Biochemist: The target is a chemotaxis signal transduction protein from Pseudomonadales: MNLAQSSDSSFDAAHALSVQHLSFRVRDAAYALPIDLVREIIEYHDVTSVPMMPAFIHGVINLRGNVVPVLDLAARFGFELTRPDKRTCIVIIDLAMEEHHQRIGLVVDAVDAVLDIDPQLVVPPPPFGAGIRTDFIAGMARNEQSFTIILNVAQVLSLDDIRQLSLAVSKGS

The starting design is a 67-residue minibinder: MNVRPRIKYNPEKKEYRLELIDLDTGEVVAIMIINDDEEGHIKYIHPKEKKYLAEIFKLYKEFLASR

Predicted starting complex, target first:
Amino acid sequence: MNLAQSSDSSFDAAHALSVQHLSFRVRDAAYALPIDLVREIIEYHDVTSVPMMPAFIHGVINLRGNVVPVLDLAARFGFELTRPDKRTCIVIIDLAMEEHHQRIGLVVDAVDAVLDIDPQLVVPPPPFGAGIRTDFIAGMARNEQSFTIILNVAQVLSLDDIRQLSLAVSKGS
Amino acid sequence: MNVRPRIKYNPEKKEYRLELIDLDTGEVVAIMIINDDEEGHIKYIHPKEKKYLAEIFKLYKEFLASR
């Protein structure tokens, strides 16, 4: 508790309840998703390719005996596939599905921080977009001279995407 | 919820291991592994529960500022 409030200035009680997000980078932009979805983060390592899948289905990993599908966010956004380097991470998230929880790995170029985002200060994306599909964007949070794109995870990982990821798990095991 | 930090260095891997320790149980409740380079590139984060993710990031920022 005390560590979560160490950098506050003169915020009121509403700001103390700000929604926390994990901030990360894909290509030249900063993105965020709610911290509630995050299970763990691992260094990019040994992804097993699954043939006959869309390019953004990067493959599967073995996470302590569990097979976890891995999605390349750059490719999902319509960019070239991620070329991993020493900063590349896989963000493991848990999604609540109708029948079960699904663990999914998201390849990102780097993990930056946890941000306290005030929902009242979130602005909508511009009409011409922010370099990715507008329906992937839940909102924009301002940082000094730039914006962090808050992802609409339900749109980024549609039902078809989740079905493809489930097939990748079956084929990779 | 009471935690204390613990920081270890592994000279073979040239890595820092940042930990949060539960004061009641003595268990490690969050781990972060970073390189010993100036930027402290993150290699691994495992919070036992989601609430520890923000706290171990705070330890990380404090550690980078103090070294």
């Amino acid at each position: 508790m005390n560590l979560a409030q160490s950098s506050d200035s003169s915020f009121d009680a509403a700001h103390a309840l700000s929604v926390q997000h994990l901030s990360f980078r894909v290509r030249d932009a900063a993105y965020a998703l709610p911290i509630d979805l995050v299970r763990e983060i691992i260094e990019y390592h040994d992804v097993t390719s699954v043939p006959m899948m869309p390019a953004f289905i990067h493959g599967v990993i073995n996470l302590r005996g569990n097979v976890v599908p891995v999605l390349d966010l750059a490719a999902r956004f319509g960019f070239e596939l991620t070329r991993p380097d020493k900063r590349t991470c896989i963000v493991i998230i848990d999604l609540a599905m109708e029948e079960h929880h699904q663990r999914i790995g998201l390849v990102v170029d780097a993990v930056d921080a946890v941000l306290d985002i005030d929902p009242q200060l979130v602005v909508p994306p511009p009409p011409f977009g922010a370099g990715i599909r507008t329906d992937f964007i839940a909102g924009m949070a301002r940082n000094e001279q730039s914006f962090t794109i808050i992802l609409n995870v339900a749109q980024v990982l549609s039902l078809d995407d989740i079905r493809q990821l489930s097939l990748a798990v079956s084929k990779g095991s | 919820m009471n935690v204390r930090p613990r920081i270890k260095y592994n000279p073979e891997k040239k890595e820092y291991r940042l930990e949060l320790i539960d004061l009641d149980t003595g268990e490690v409740v969050a781990i972060m592994i970073i390189n010993d380079d100036e930027e402290g590139h993150i290699k691994y984060i495992h919070p036992k529960e989601k609430k520890y993710l923000a706290e171990i990031f705070k330890l990380y920022k404090e550690f980078l500022a103090s070294r």

Where do they meet?

Structural biologist: Every structure here is computed, and every binding outcome is inferred from those models rather than measured. The binder's fourth strand pairs with a target strand, with backbone hydrogen bonds from binder Lys43 to target Glu43 and from binder Ile45 to target Ile41. Alongside, the binder's helix lays Leu53 against target Ile35 and Val38, and Phe57 against target Leu22, Val111, Ala113 and Val114. Each swap is made on the template, meaning the best design so far.

Biochemist: What does p.Glu62Leu do?

Structural biologist: It is predicted to be neutral, so the template stays. Neither glutamate nor leucine at this helix position keeps a steady contact with the target.

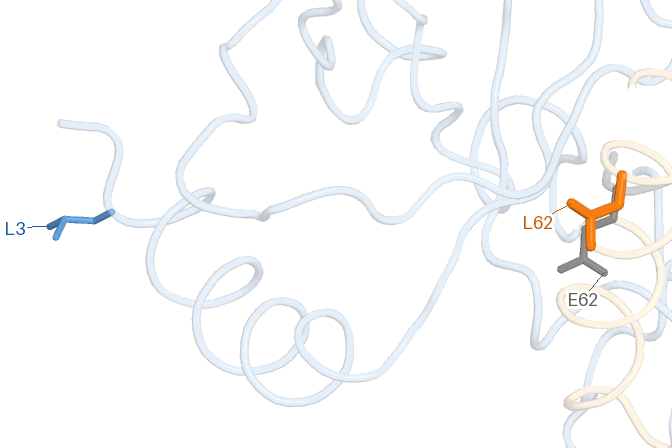
The p.Glu62Leu swap, with the old side chain in gray, the new one in orange and target Leu3 in blue. Throughout, dashed lines are the polar contacts of just the one model drawn; the discussion ignores those that don't recur across predictions.

Biochemist: And p.Pro47Leu/p.Leu53Gln?

Structural biologist: Predicted binding is far weaker, with no reliable docking. In the template, Pro47 on the pairing strand rests on target Glu40, and Leu53 covers target Ile35 and Val38. Polar glutamine probably suits that greasy patch poorly, but either swap could be responsible.

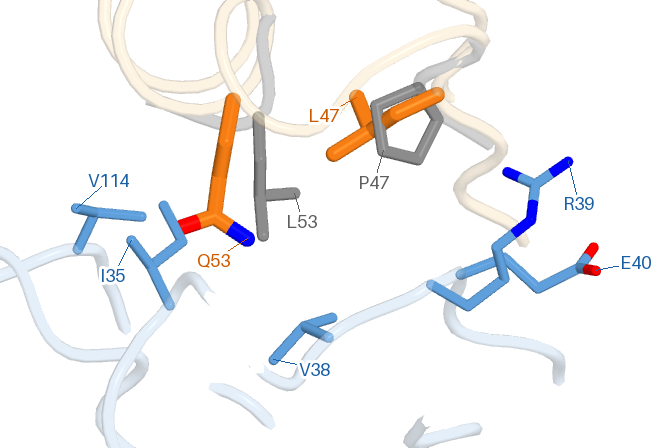
The p.Pro47Leu/p.Leu53Gln design laid onto the template's pose, with target Ile35, Val38 and Glu40.

Biochemist: What about p.Glu55Leu, in the helix?

Structural biologist: Expected affinity is about the same, and the swap is not kept. Neither side chain engages the target consistently, so the charge seems dispensable.

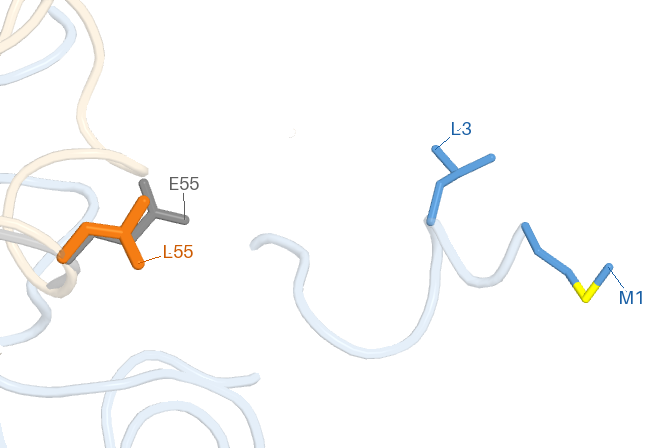
The p.Glu55Leu swap, with target Met1 and Leu3.

Biochemist: And p.Glu55Asn at the same position?

Structural biologist: That is predicted to impair binding severely, leaving the binder's placement uncertain. Glu55 has no steady contact to lose, so contacts don't explain it. Asparagine favors helices less than glutamate or leucine does, and may unsettle this one.

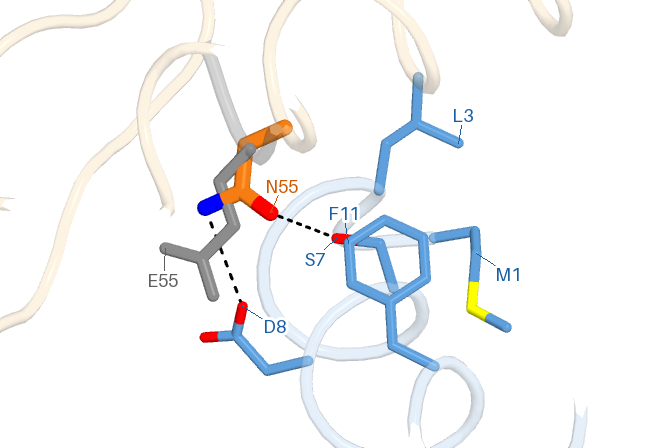
The p.Glu55Asn swap, with target Met1, Leu3, Ser7, Asp8 and Phe11.

Biochemist: How does p.His41Leu/p.Ile42Arg fare?

Structural biologist: This design is predicted to bind much more weakly. In the loop before the pairing strand, Leu41 loses the histidine's contact with target Arg87. Binder Ile42 grazes target Cys89 and Val111, whereas Arg42 lies against target Lys86, a potentially unfavorable neighbor for a positive charge. The salt bridge from binder Lys43 to target Glu43 also goes. The swaps' effects can't be separated here.

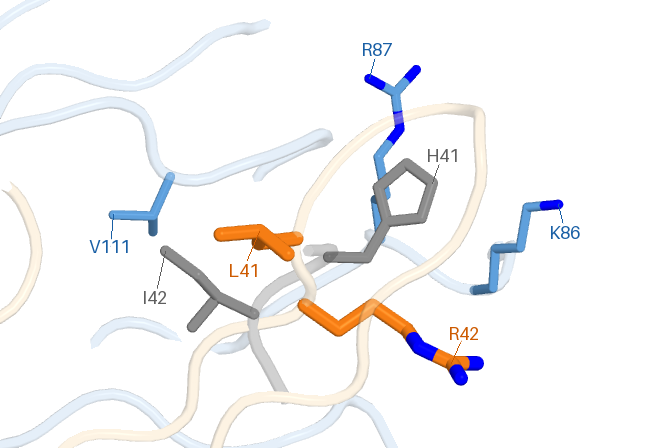
The p.His41Leu/p.Ile42Arg swaps, with target Lys86, Arg87 and Val111.

Biochemist: What happens with p.Pro47Tyr?

Structural biologist: It is expected to reduce affinity. Where proline meets target Glu40, tyrosine contacts target Val38 and hydrogen-bonds to its backbone. Meanwhile binder Leu53 loses Val38, and binder Lys50 loses its hydrogen bond to the backbone of target Asp36. The ring may gain its contacts at the helix's expense.

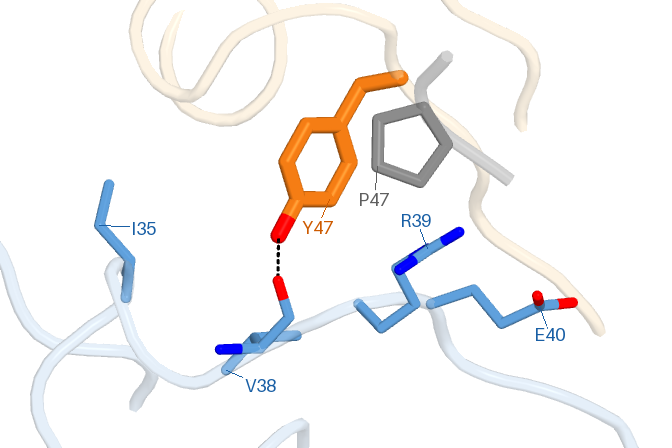
The p.Pro47Tyr swap, with target Ile35, Val38, Arg39 and Glu40.

Biochemist: And p.Ala54Met?

Structural biologist: It is predicted to be strongly deleterious, and no convincing complex forms. Ala54, on the binder's helix, lightly brushes target Gln20, Ile35 and Val114. There is probably too little room for methionine.

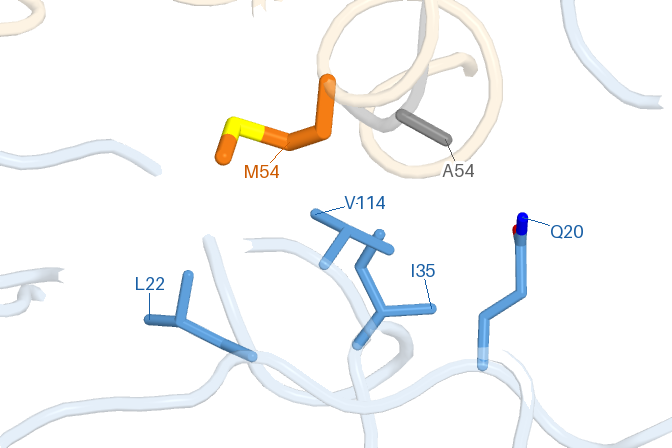
The p.Ala54Met design laid onto the template's pose, with target Gln20, Leu22, Ile35 and Val114.

Biochemist: What about p.Asn35Lys/p.Phe57Trp?

Structural biologist: Predicted binding is stronger, and this becomes the template. On the binder's third strand, Asn35 has no steady partner, but Lys35 forms a salt bridge with target Glu43, while binder Lys43 gives up its own. In the helix, the larger Trp57 keeps target Val111, Ala113 and Val114, and trades Leu22 for Asp112. Either swap, or both, could supply the gain.

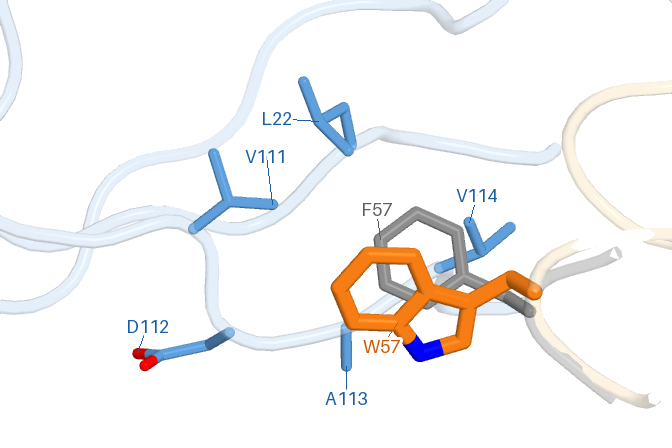
The p.Phe57Trp swap, with target Leu22, Val111, Asp112, Ala113 and Val114.

Biochemist: What does p.Lys43Val do on that template?

Structural biologist: It is expected to enhance affinity, and it is carried forward. Like lysine, valine lies against target Glu43 and keeps the backbone hydrogen bond, so the contacts show no cause. Plausibly, β-branched valine steadies the strand, while binder Lys35 already supplies the charge.

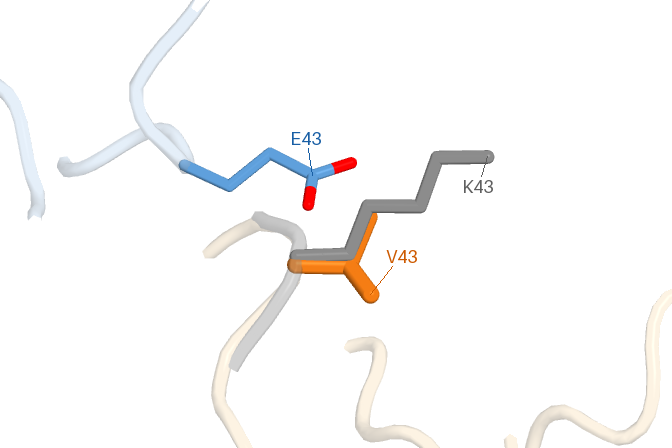
The p.Lys43Val swap, with target Glu43.

Biochemist: And p.Pro47Ala?

Structural biologist: The design is predicted to bind far more weakly, without a dependable pose. In this template Pro47 only skims target Arg39, so its value may lie in how its ring restrains the binder's backbone.

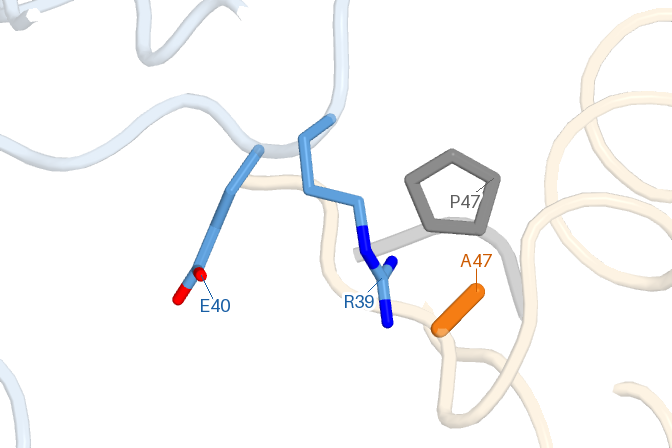
The p.Pro47Ala swap, with target Arg39 and Glu40.

Biochemist: How about p.Ala54Ser?

Structural biologist: It is expected to reduce affinity sharply. Alanine's faint contacts with target Gln20 and Val114 disappear, and serine makes no lasting ones. Serine is more polar and less suited to a helix, so being small is apparently not enough here.

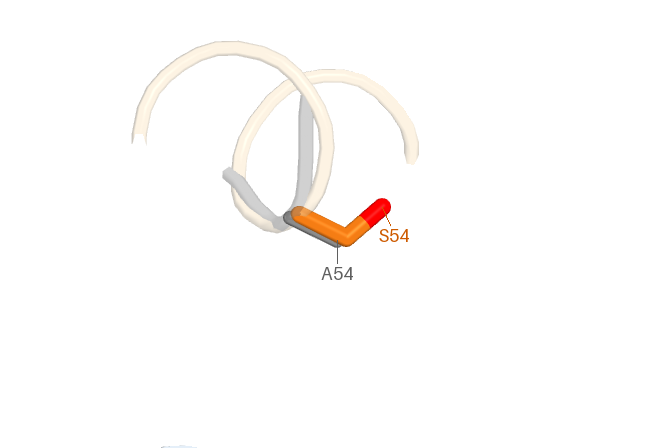
The p.Ala54Ser swap, with the old binder laid onto the new pose and no target residue close enough to draw.

Biochemist: What comes of p.Lys50Ser?

Structural biologist: This swap is predicted to improve binding and joins the template. Lys50, in the binder's helix, leans on target Asp36 and hydrogen-bonds to its backbone. Serine also touches and hydrogen-bonds to Asp36, and adds contact with target Ile35. The shorter side chain may let the helix sit more snugly.

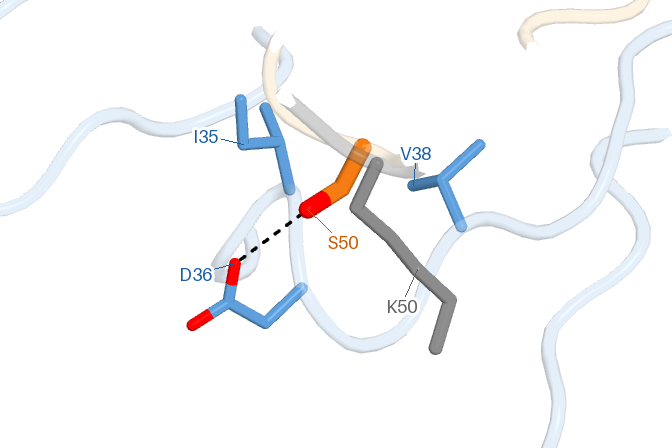
The p.Lys50Ser swap, with target Ile35, Asp36 and Val38.

Biochemist: And p.Val43Lys/p.Tyr44Arg?

Structural biologist: Predicted binding is essentially unchanged, so the template stands. Lys43 keeps valine's contacts with target Glu43. Next along the strand, Arg44 exchanges tyrosine's packing against target Ile42 for a salt bridge with target Glu40, but sits near the like charge of target Arg64. Gains and losses may cancel.

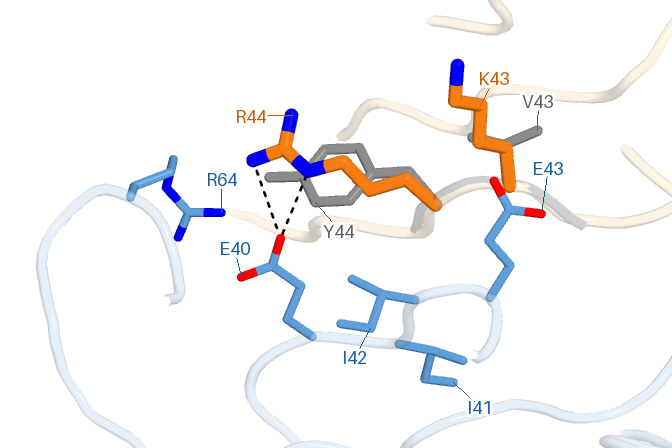
The p.Val43Lys/p.Tyr44Arg swaps, with target Glu40, Ile42, Glu43 and Arg64.

Biochemist: What about p.Val43Arg/p.Pro47Ala?

Structural biologist: The pair is predicted to impair binding. Yet Arg43 adds a salt bridge to valine's contacts with target Glu43, Ala47 makes a backbone hydrogen bond with target Arg39, which proline only grazes, and binder Tyr44 reaches target Glu40. These contacts don't account for the loss. Removing proline is a likely cause, given the prediction for p.Pro47Ala alone.

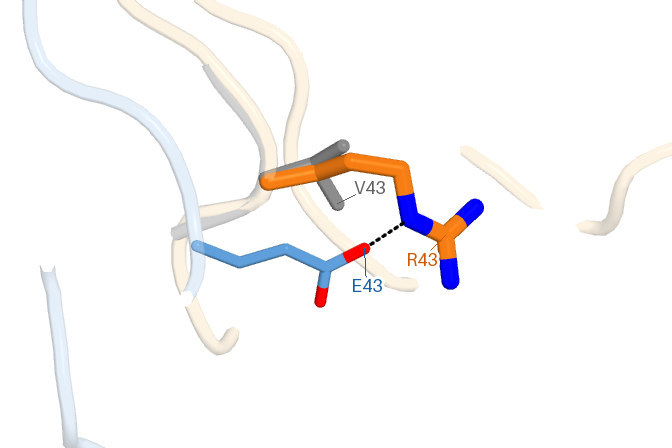
The p.Val43Arg swap, with target Glu43.

Biochemist: How does p.Tyr44Glu fare?

Structural biologist: It is predicted to be neutral and is not adopted. Glutamate lies against target Ile42 as tyrosine does, and binder His46 gains a hydrogen bond to target Glu40. The aromatic ring appears optional.

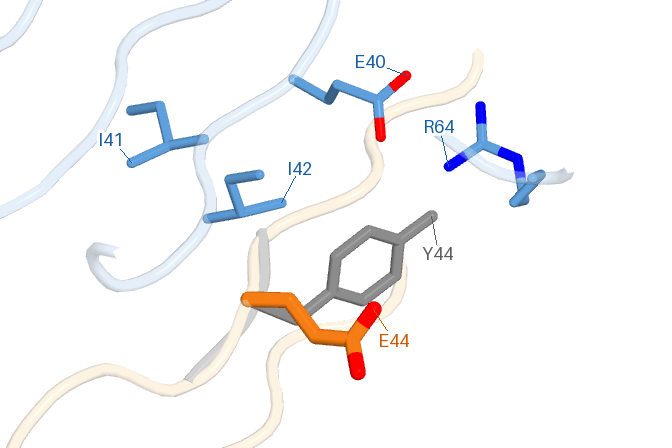
The p.Tyr44Glu swap, with target Glu40, Ile41, Ile42 and Arg64.

Biochemist: And p.Lys35Leu/p.Ile42Tyr?

Structural biologist: Predicted binding is much weaker, and the binder finds no trustworthy placement. Leucine cannot reproduce the salt bridge from Lys35 to target Glu43, and tyrosine may be too bulky where Ile42 brushes target Glu43, Cys89 and Val111. Neither swap can be blamed alone.

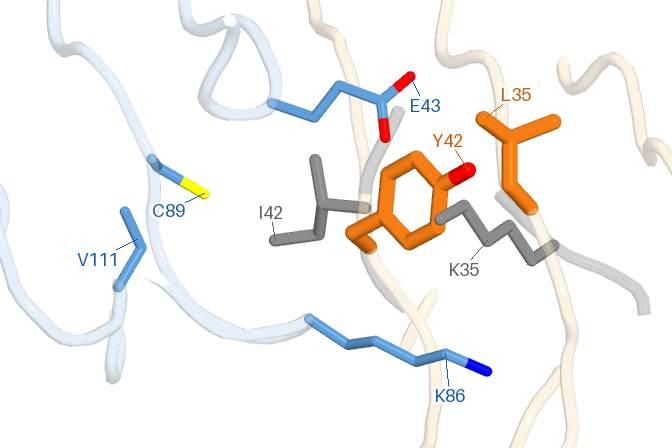
The p.Lys35Leu/p.Ile42Tyr design laid onto the template's pose, with target Glu43, Lys86, Cys89 and Val111.

Biochemist: What does the reversal p.Trp57Phe do?

Structural biologist: Expected affinity hardly moves, so Trp57 stays. Phenylalanine covers target Val111, Ala113 and Val114 too, with Leu22 in place of Asp112. Binder Leu53 gains target Val114, and binder Lys61 hydrogen-bonds to the backbone of target Asp112. Either ring serves, which suggests that Lys35 matters more in the earlier paired gain.

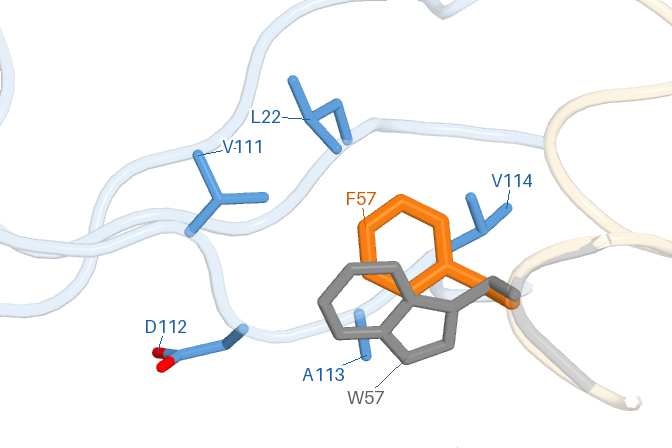
The p.Trp57Phe swap, with target Leu22, Val111, Asp112, Ala113 and Val114.

Biochemist: How about p.Ile42Thr?

Structural biologist: It is predicted to be highly deleterious. Threonine loses isoleucine's light contacts with target Glu43, Cys89 and Val111, and binder Glu39 loses its salt bridge with target Arg87. Isoleucine's nonpolar shape may position the whole loop, which would also fit the designs with arginine or tyrosine there.

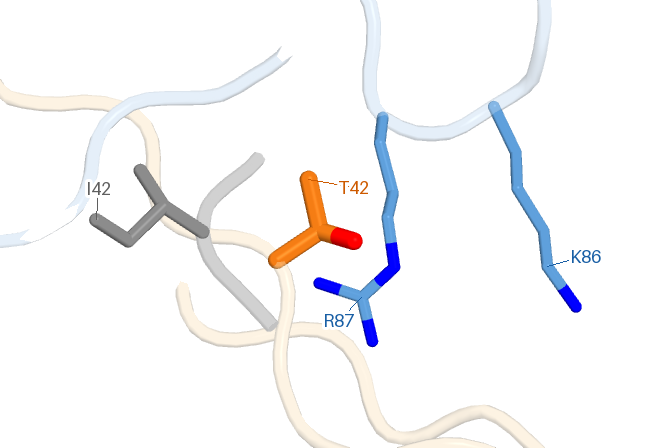
The p.Ile42Thr swap, with the old binder laid onto the new pose, and target Lys86 and Arg87.

Biochemist: And p.Ile45Thr/p.Trp57Tyr?

Structural biologist: This design is predicted to bind far more weakly, and its docking is uncertain. In the template, Ile45 both pairs with and packs against target Ile41, while Trp57 covers target Val111 through Val114. Both swaps bring hydroxyls to largely nonpolar surfaces, a plausible cost, though their shares are unknown.

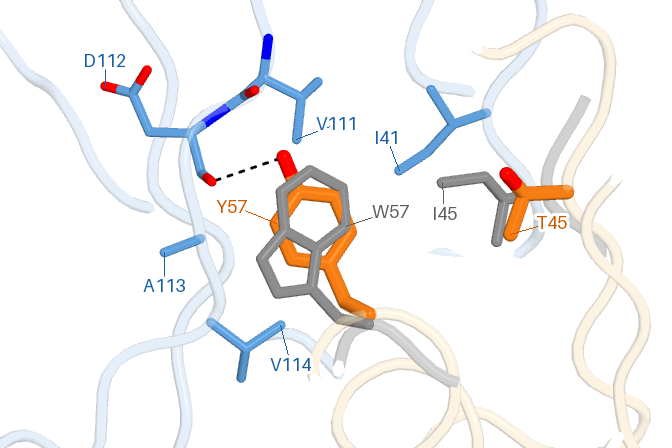
The p.Ile45Thr/p.Trp57Tyr swaps, with target Ile41 and Val111 through Val114.

Biochemist: Which design is best overall?

Structural biologist: The template carrying p.Asn35Lys/p.Lys43Val/p.Lys50Ser/p.Phe57Trp has a confidently modelled interface and is predicted to bind far more tightly than the start. Its sequence is: MNVRPRIKYNPEKKEYRLELIDLDTGEVVAIMIIKDDEEGHIVYIHPKESKYLAEIWKLYKEFLASR

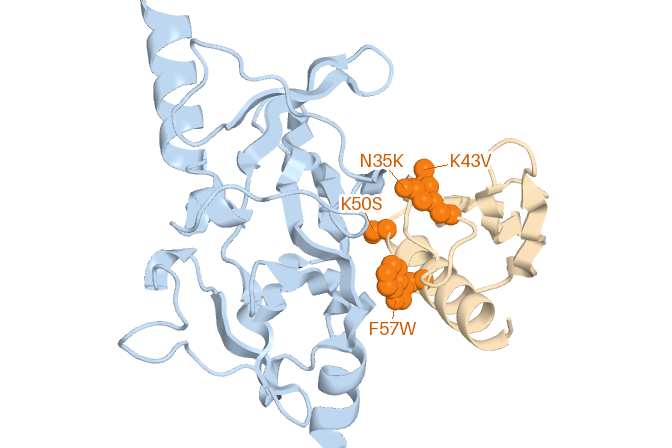
The whole final complex, with the target in pale blue, the binder in pale orange and side chains that differ from the start as orange spheres.

Biochemist: So what does this target want from a binder?

Structural biologist: The predictions favor a paired strand beside a helix with a nonpolar face. On the strand, binder Val43 and Ile45, both β-branched, bond to the backbone of target Glu43 and Ile41. On the helix, Leu53 covers target Ile35 and Val38, and tryptophan or phenylalanine at 57 covers the patch around target Val111 and Val114. Around this core they favor polar partners: binder Lys35 for target Glu43 and a small Ser50 for target Asp36, with binder Glu39 and His41 meeting target Arg87.

They also favor keeping binder Ile42, Pro47 and Ala54, however slight their contacts look, while positions 44 and 62 tolerate the swaps tried. They argue against bulk or polarity at 54, asparagine at 55 and, less certainly, polar side chains at 45 and 53.